# A minibinder for a cupin barrel protein, mutation by mutation

The target is a Cupin 2 conserved barrel domain-containing protein from the Terrabacteria group; the sequence here may be one domain of it. The site comprises a strand, a helix near the C-terminus and a short helical turn from earlier in the chain.

Target sequence: MKLYEQHLFDGIGYQKLFHYNAWRVAILNYIDELDCDNITHFQAHLNTDEAFVLLEGEAIIFFLNEDQSIEAVSLQKNVVLNVKKGVYHNHTLSKDAKLLIIENEDTCDENSPHYELSLEQRAFIIKHKVG

The binder has 66 residues, forming a short strand and three helices.

Starting design: NSTFNAAGKTPKQALAALARMLARRGARAGLDPIEEVIEFLERLLPAATGEEREIVESLLAEWRSR

The predicted pose of the binder on its target:
């Protein structure tokens, strides 16, 4: 019987590390789709909260309010930010950013609808380049 | 942290307001405010289509003429 496991991910983008029952742990590193210039939509996860912890670099998470206003929140290193189930959001990362992510293991495209951003919403997003 | 709300504005009006805000921030940071706005608007073009693209190009023309 193994007593523990260790996981390291220094590659590009999202990597699931492991799961236990309902929840999974992943690392998210920079990938070009996370440059604010490349963000065209937000996503909501219908079956899970999504917790983020900034480990390195810089990151901003964007939230869509019910009145379609957008809030931009800078992540703080080592602070847990929990995105609530059903909230439309996206994030932009600096090239050296590394995030820890915890969410339900069954999270996938089929339970995660998209919201397409308007021109003015995209304009607000692209002014938030980090790094 | 920041908040964006376009209530009561057309898309062009909202974008123009963001451009003016960017120009003021650039000037306070010692940057060329016109070039900051032009670069910002050019970054919007790859994803802009139809009417949205016309709006961005119209504002680009205005700022490039300054």
């Amino acid at each position: 019987m193994k007593l523990y496991e260790q996981h390291l991910f220094d590659g590009i983008g999202y990597q699931k590390l492991f799961h236990y029952n309902a929840w999974r742990v992943a690392i998210l590193n920079y990938i070009d789709e996370l440059d604010c210039d490349n963000i065209t939509h937000f996503q909501a996860h219908l079956n899970t909260d999504e917790a983020f912890v900034l480990l390195e670099g810089e990151a901003i998470i964007f939230f869509l309010n019910e009145d379609q206003s957008i809030e931009a929140v800078s992540l703080q290193k080592n602070v847990v930010l929990n995105v609530k189930k059903g909230v439309y959001h996206n994030h932009t990362l600096s090239k050296d950013a590394k995030l820890l992510i915890i969410e339900n293991e069954d999270t996938c495209d089929e339970n995660s609808p998209h919201y397409e951003l308007s021109l003015e919403q995209r304009a607000f997003i692209i002014k938030h380049k980090v790094g | 942290n920041s908040t964006f709300n376009a209530a009561g504005k057309t898309p062009k009006q909202a974008l123009a307001a963001l451009a003016r805000m960017l120009a003021r921030r650039g000037a306070r940071a010692g940057l060329d405010p016109i070039e900051e706005v032009i670069e910002f608007l050019e970054r919007l073009l790859p994803a802009a289509t139809g009417e949205e693209r016309e709006i961005v190009e119209s504002l680009l023309a205005e700022w490039r003429s300054r």

All structures and outcomes here are predicted, and none rests on a binding measurement. Each round mutates the incumbent, the best design so far, and is judged against it.

At the start, binder Ser2 and Phe4 form backbone hydrogen bonds with Ala72 and Ile70 of the target strand. The binder's helices gather around the target helix running from Leu119 to Lys127, and helix 2 also reaches the turn containing target Asp37 and Asn38.

## Where helices 2 and 3 meet

What happens on mutating alanine 47 to arginine, at the end of binder helix 2?

Predicted binding is improved. The alanine only grazes target Thr40 and Arg122, whereas the arginine lies against target Asn38 and hydrogen bonds to it. A long side chain with a polar tip appears to span a gap that a methyl group cannot. Arg47 is carried forward.

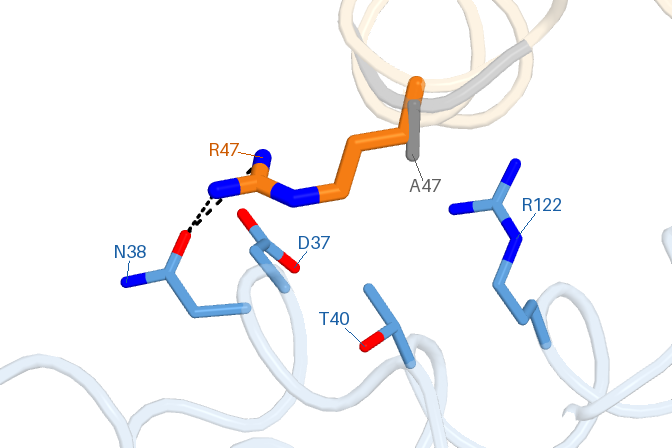
Alanine 47 to arginine, with the old side chain in gray, the new one in orange, and target Asp37, Asn38, Thr40 and Arg122 in blue. In every panel, a dashed line is a polar contact in that particular model; a bond that most other predictions lack is treated as absent in the text.

How does the design respond to glutamate 52 to arginine, in helix 3?

The calculation strongly disfavors it. Binder Glu52 rests against target Leu119 and hydrogen bonds to its backbone. The variant cannot be placed reliably, so its contacts are unknown, but it plausibly suffers from swapping a hydrogen bond acceptor for a positive charge near target Arg122. The incumbent stays.

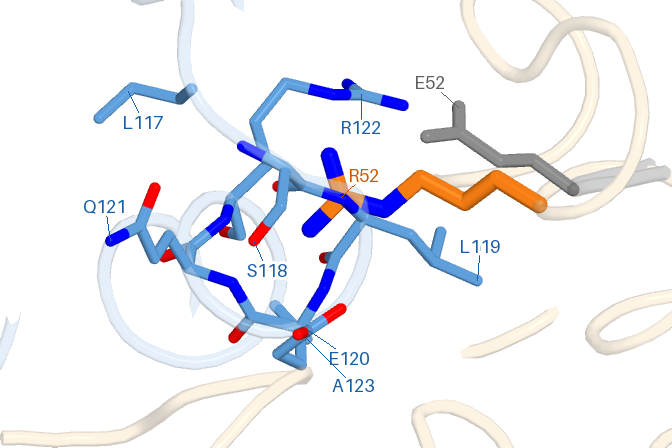
Glutamate 52 to arginine, laid onto the earlier design's pose near target Leu119, Glu120 and Arg122.

## The binder's N-terminus and helix 3

What follows from combining phenylalanine 4 to asparagine, in the binder strand, with glutamate 52 to tryptophan?

Predicted binding is greatly reduced, and neither mutation is kept. In the incumbent, Phe4 nestles against target Glu120, Gln121 and Phe124, while Glu52 meets target Leu119. No dependable arrangement emerges for the variant. Losing the ring, replacing the acid with a bulky group, or both could be responsible.

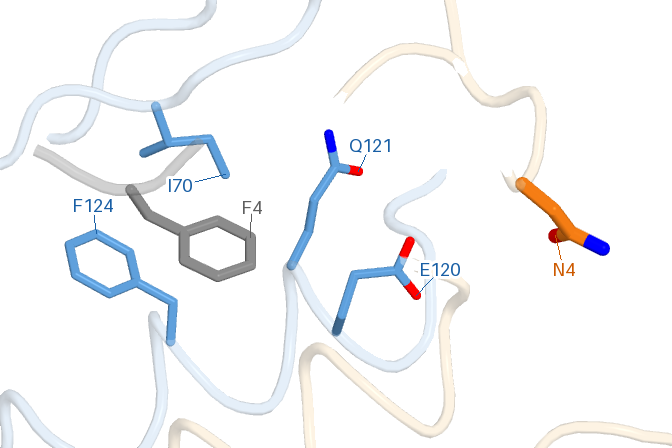
Phenylalanine 4 to asparagine, laid onto the earlier design's pose beside target Ile70, Glu120, Gln121 and Phe124.

Does one extra methylene matter, as in asparagine 1 to glutamine at the binder's tip?

It does: predicted binding is reduced. Asn1 touches target Val73 and hydrogen bonds to the backbone of target Ser74. Glutamine exchanges both for a hydrogen bond to target Glu71, suggesting that the shorter amide fits this stretch of strand better. Asn1 remains.

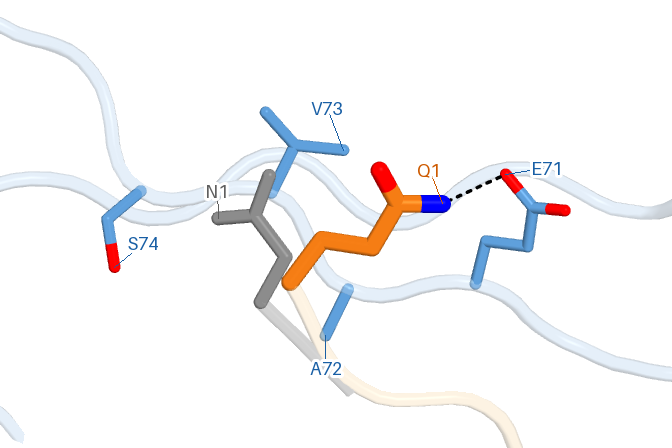
Asparagine 1 to glutamine, with target Glu71, Ala72, Val73 and Ser74.

How does threonine 3 to phenylalanine, in the strand, fare alongside glutamate 52 to tyrosine?

The pair is heavily disfavored by the calculation and is dropped. Binder Thr3 only brushes target Ile70, Glu71 and Phe124, whereas Glu52 bonds to the backbone of target Leu119. The variant's placement is uncertain. Suspicion falls on position 52, given the earlier rounds, though this round cannot separate the mutations.

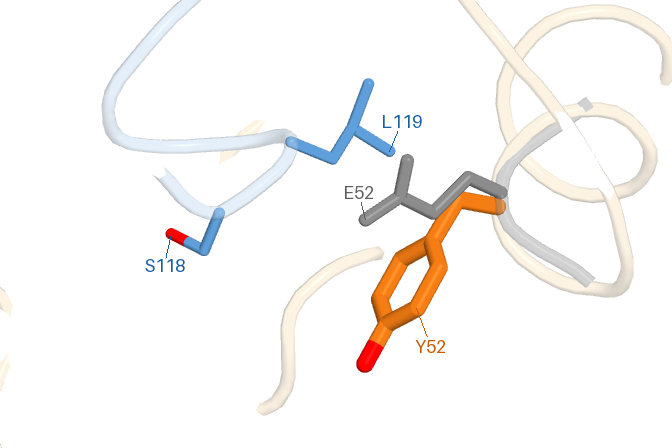
Glutamate 52 to tyrosine, laid onto the earlier design's pose by target Ser118 and Leu119.

## The first loop and the helical face

What is the effect of alanine 6 to phenylalanine, in the loop after the strand, together with arginine 25 to lysine, in helix 1?

The calculation favors the combination, and both join the incumbent. Ala6 scarcely reaches target Glu120, but Phe6 contacts target Ser69, Ile70, Glu120 and Gln121, bridging strand and helix. Arg25 sits near the like charge of target Lys127, while Lys25 makes no lasting contact. Better filling, less repulsion or both may contribute.

Elsewhere, binder Asn5 gains a hydrogen bond to target Asp67, Phe4 loses touch with target Glu120 and Gln121, and Glu52 loses its bond to the target backbone.

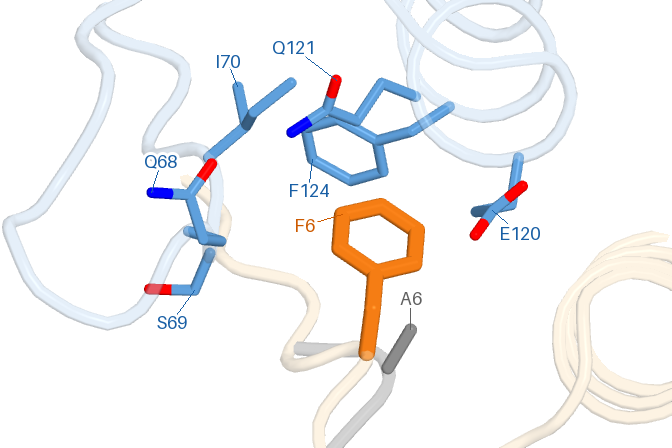
Alanine 6 to phenylalanine, among target Ser69, Ile70, Glu120 and Gln121.

What about glutamate 52 to leucine, a nonpolar residue of similar size?

Predicted binding is sharply reduced. In this incumbent Glu52 forms a salt bridge with target Arg122; leucine keeps only the contact with target Leu119. Binder Arg47 loses its bond to target Asn38 and lies close to Arg122, while binder Phe6 and Ile55 also shed contacts. The acid may help balance a positively charged neighborhood, and it stays.

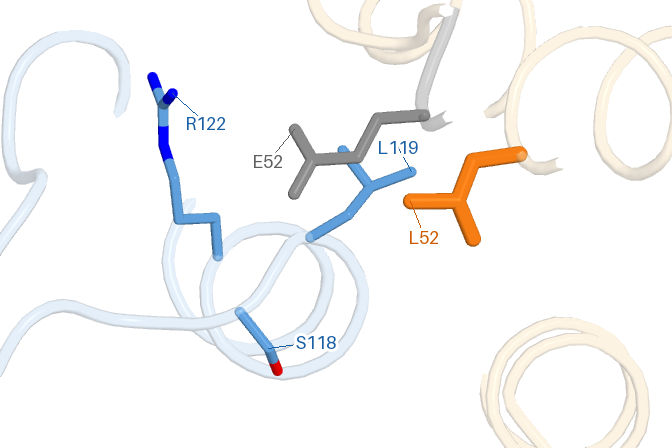
Glutamate 52 to leucine, with target Ser118, Leu119 and Arg122.

What comes of pairing threonine 3 to methionine with valine 56 to methionine, in helix 3?

This variant is strongly disfavored by the calculation. Thr3 is marginal to the interface, and Val56 touches target Leu119 in the starting design. A longer residue at 56 might crowd that spot, but without a trustworthy model of the complex neither mutation can be blamed. Both are discarded.

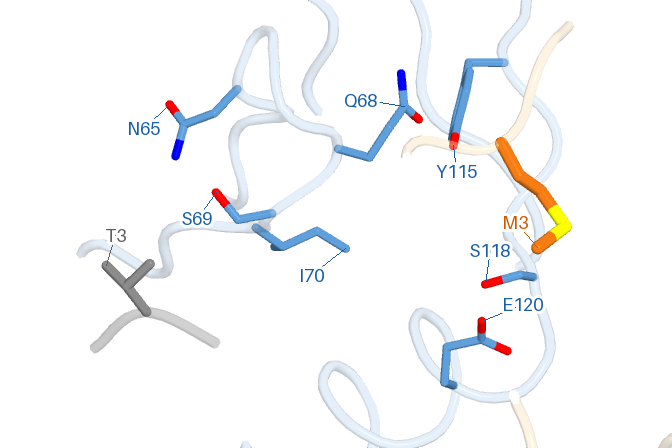
Threonine 3 to methionine, laid onto the earlier design's pose, with target residues including Gln68, Ser69 and Ile70.

## Helix 2 and its neighbors

How does the calculation treat arginine 43 to serine, in helix 2?

It disfavors the mutation by a wide margin. Arg43 forms a salt bridge with target Asp37, lies along target Ile126 and hydrogen bonds to that residue's backbone. Serine hardly reaches either residue and is probably too small to cover this surface. Arg43 is retained.

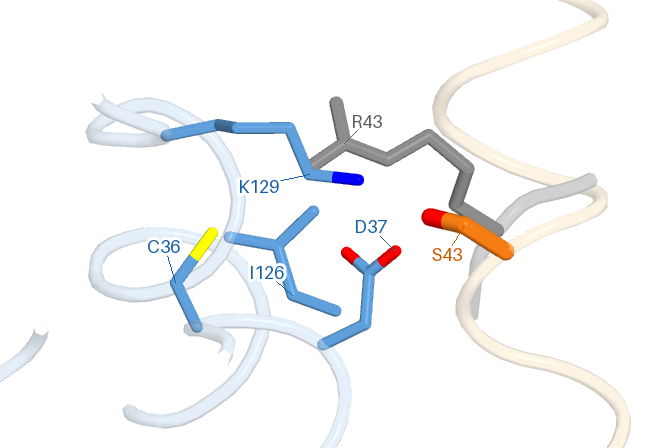
Arginine 43 to serine, with target Cys36, Asp37, Ile126 and Lys129.

One turn away, what does phenylalanine 40 to tryptophan do?

It improves predicted binding, and Trp40 enters the incumbent. Tryptophan preserves the contacts with target Ala123, Ile126 and Lys127 and adds a hydrogen bond to the Ala123 backbone. Binder Leu15 also gains contact with target Glu120 and Ala123. The likely advantage is the indole NH, a donor that phenylalanine lacks.

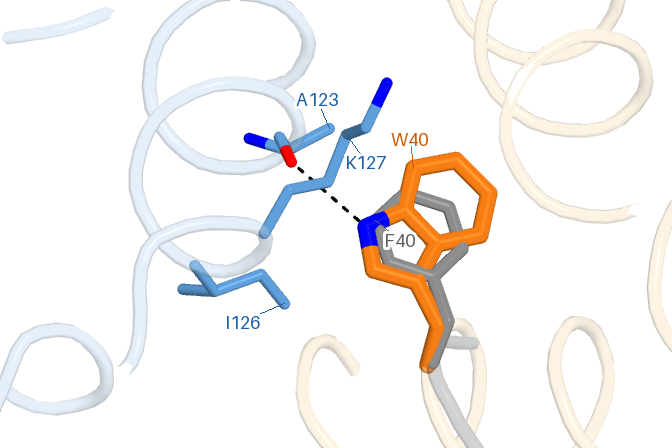
Phenylalanine 40 to tryptophan, with target Ala123, Ile126 and Lys127.

What results from alanine 14 to leucine, in helix 1, plus arginine 47 to tyrosine?

A large reduction in predicted binding follows, so the incumbent stands. Ala14 sits against target Glu120, and Arg47 bonds to target Asn38 while touching target Thr40. The variant finds no convincing position. Leucine may be too large, or tyrosine a poor substitute for flexible arginine; the two effects cannot be separated.

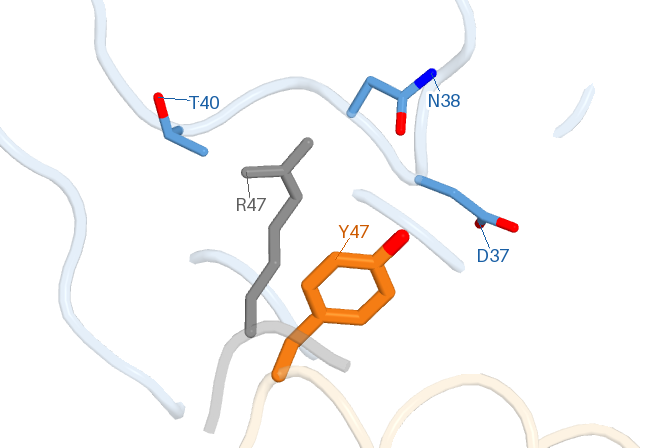
Arginine 47 to tyrosine, laid onto the earlier design's pose near target Asp37, Asn38 and Thr40.

## The polar margins

How do two charge changes play out, alanine 7 to lysine in the first loop and lysine 25 to glutamate in helix 1?

Predicted binding is improved, and both are carried forward. Neither old residue has a steady partner on the target. Lys7 merely skims target Asp67, while Glu25 forms a salt bridge with target Lys127. That bridge is an appealing explanation, although neither mutation is tested alone. Among other shifts, binder Ala48 meets target Leu119, and Glu52 loses its bridge to target Arg122.

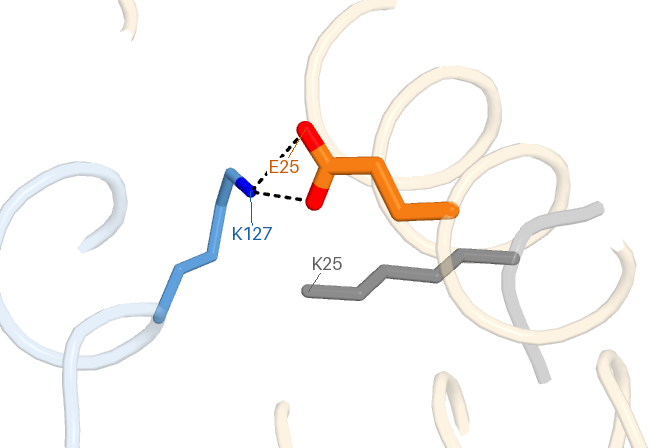
Lysine 25 to glutamate, with target Lys127.

Back in the strand, what does threonine 3 to tyrosine bring?

Predicted binding is essentially unchanged. Unlike the lightly touching threonine, tyrosine settles against target Ser69 and hydrogen bonds to it. However, binder Asn5 loses its bond to target Asp67, and Arg47 its bond to the backbone of target Asp37. Gains and losses may cancel. Thr3 stays.

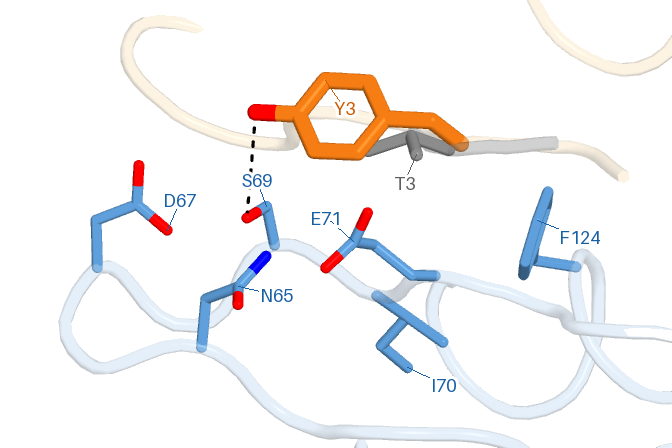
Threonine 3 to tyrosine, near target Asp67, Ser69, Ile70 and Glu71.

And arginine 43 to isoleucine, in helix 2?

The calculation has no clear preference, so Arg43 remains. Isoleucine gives up the salt bridge and hydrogen bond but still presses against target Asp37 and Ile126. Set beside serine, this suggests that covering the surface matters more here than carrying a charge.

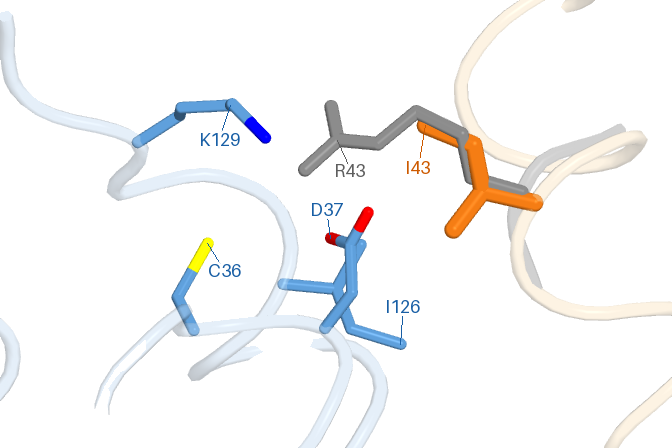
Arginine 43 to isoleucine, with target Cys36, Asp37, Ile126 and Lys129.

## Along the target helix and strand

Where does methionine 21 to tyrosine, in helix 1, leave the design?

Its predicted binding is much reduced, and Met21 is kept. Both side chains touch target Lys127. Binder Leu18 loses contact with that lysine and Ala48 with target Leu119, but binder Leu15 and Leu44 gain contacts. These shifts do not explain so large an effect.

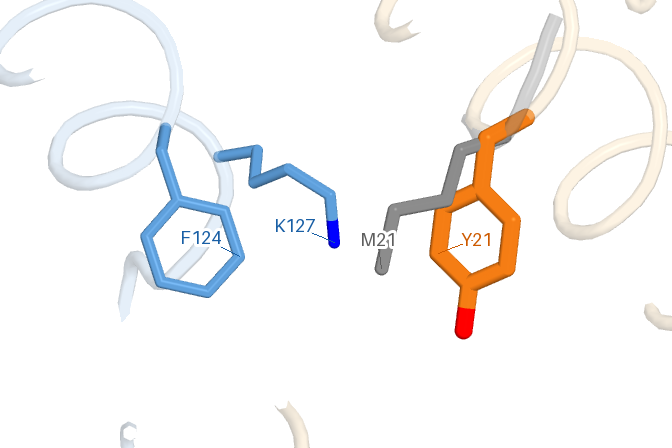
Methionine 21 to tyrosine, with target Phe124 and Lys127.

What happens with leucine 44 to arginine, in helix 2?

The mutation is strongly disfavored by the calculation and is set aside. Leu44 occupies a nonpolar patch formed by target Leu119, Ala123 and Ile126. The variant yields no reliable complex, plausibly because burying a long, charged side chain there is costly.

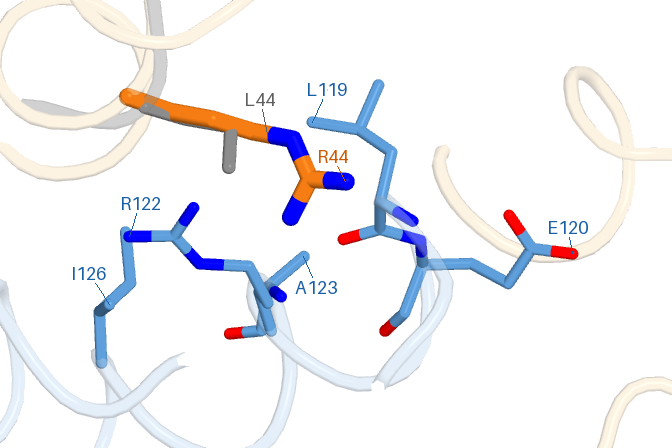
Leucine 44 to arginine, laid onto the earlier design's pose by target Leu119, Arg122, Ala123 and Ile126.

How does threonine 3 to phenylalanine behave on its own?

Predicted binding stays about level, and the incumbent keeps Thr3. The ring makes fuller contact with target Ser69 and Glu71, while binder Asn5 again loses its bond to target Asp67. This points to Tyr52 as the trouble in the earlier pairing, though the surrounding design has since changed.

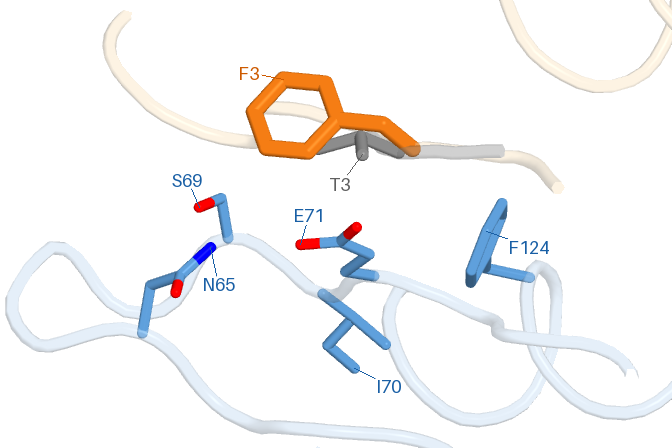
Threonine 3 to phenylalanine, near target Ser69, Ile70, Glu71 and Phe124.

What does the calculation make of leucine 44 to phenylalanine?

It disfavors this mutation heavily. The ring keeps leucine's contacts with target Leu119, Ala123 and Ile126 and adds target Arg122, while binder Ala48 loses touch with Leu119. Contacts alone do not account for the result; together with the arginine variant, it suggests a space sized for leucine. Leu44 stays.

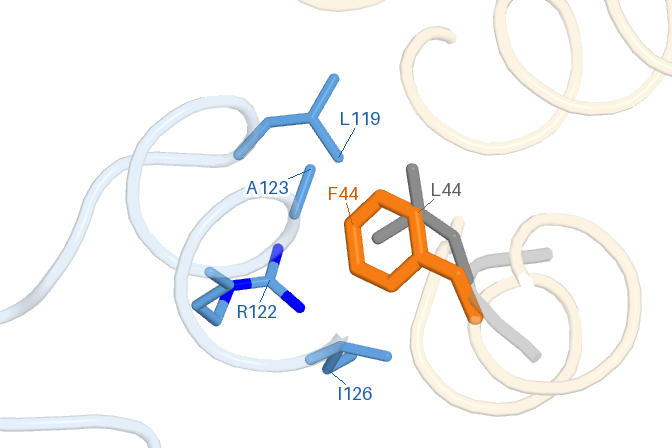
Leucine 44 to phenylalanine, with target Leu119, Arg122, Ala123 and Ile126.

How does leucine 18 to tyrosine, in helix 1, compare with the incumbent?

Predicted binding is greatly reduced, so Leu18 remains. Leucine contacts target Ala123, Phe124 and Lys127; tyrosine loses Ala123. Binder Phe6 also parts from target Ile70, and Arg47 from target Asp37. The larger ring may shift how the whole binder sits.

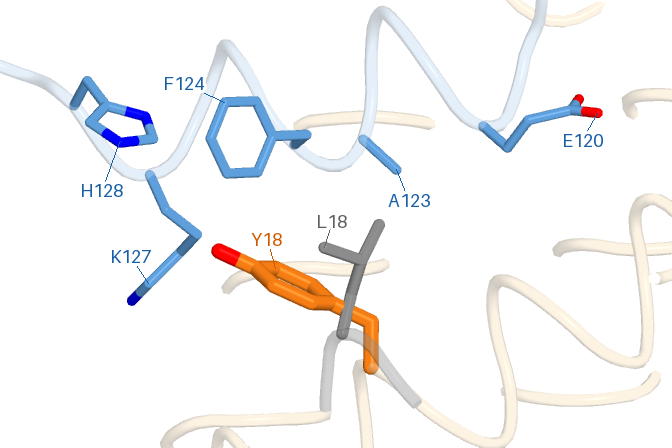
Leucine 18 to tyrosine, near target Ala123, Phe124 and Lys127.

## The interface as a whole

The best design in the series differs from the start by Phe6, Lys7, Glu25, Trp40 and Arg47. Its predicted binding is greatly improved over the start, and its interface is modelled with confidence.

Final design: NSTFNFKGKTPKQALAALARMLAREGARAGLDPIEEVIEWLERLLPRATGEEREIVESLLAEWRSR

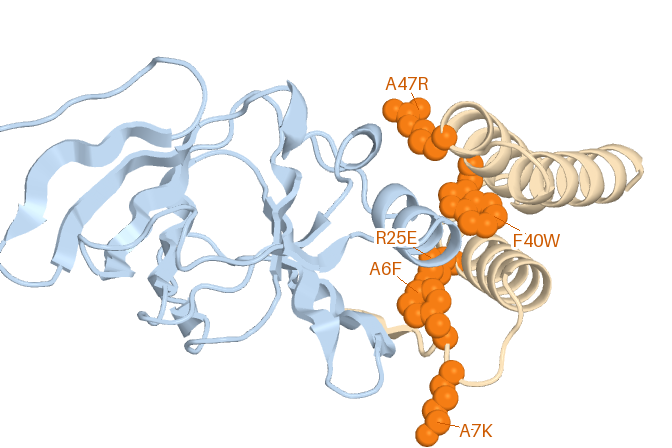
The final complex, with the target pale blue, the binder pale orange and the side chains that differ from the start as orange spheres.

Along the target strand, the predictions favor backbone pairing through binder Ser2 and Phe4, with asparagine rather than glutamine at position 1. The favored designs also place an aromatic ring at position 6, between the target's strand and helix. Aromatic residues at position 3 bring no predicted benefit.

Against the target helix, they favor aliphatic side chains at binder Leu18, Met21 and Leu44, and a ring that can donate a hydrogen bond at position 40. Around the edges, they favor enough bulk at 43 to cover target Ile126, a long polar residue at 47 to reach target Asn38, and glutamate at 52 beside target Leu119, even though its polar partners vary between models. An acid at 25 facing target Lys127 also fits, though it is tested only with Lys7.

The changes to avoid, by these predictions, are aromatic rings at binder positions 18, 21 and 44, a positive charge at 44, a very small residue at 43, and basic, aromatic or nonpolar replacements for Glu52.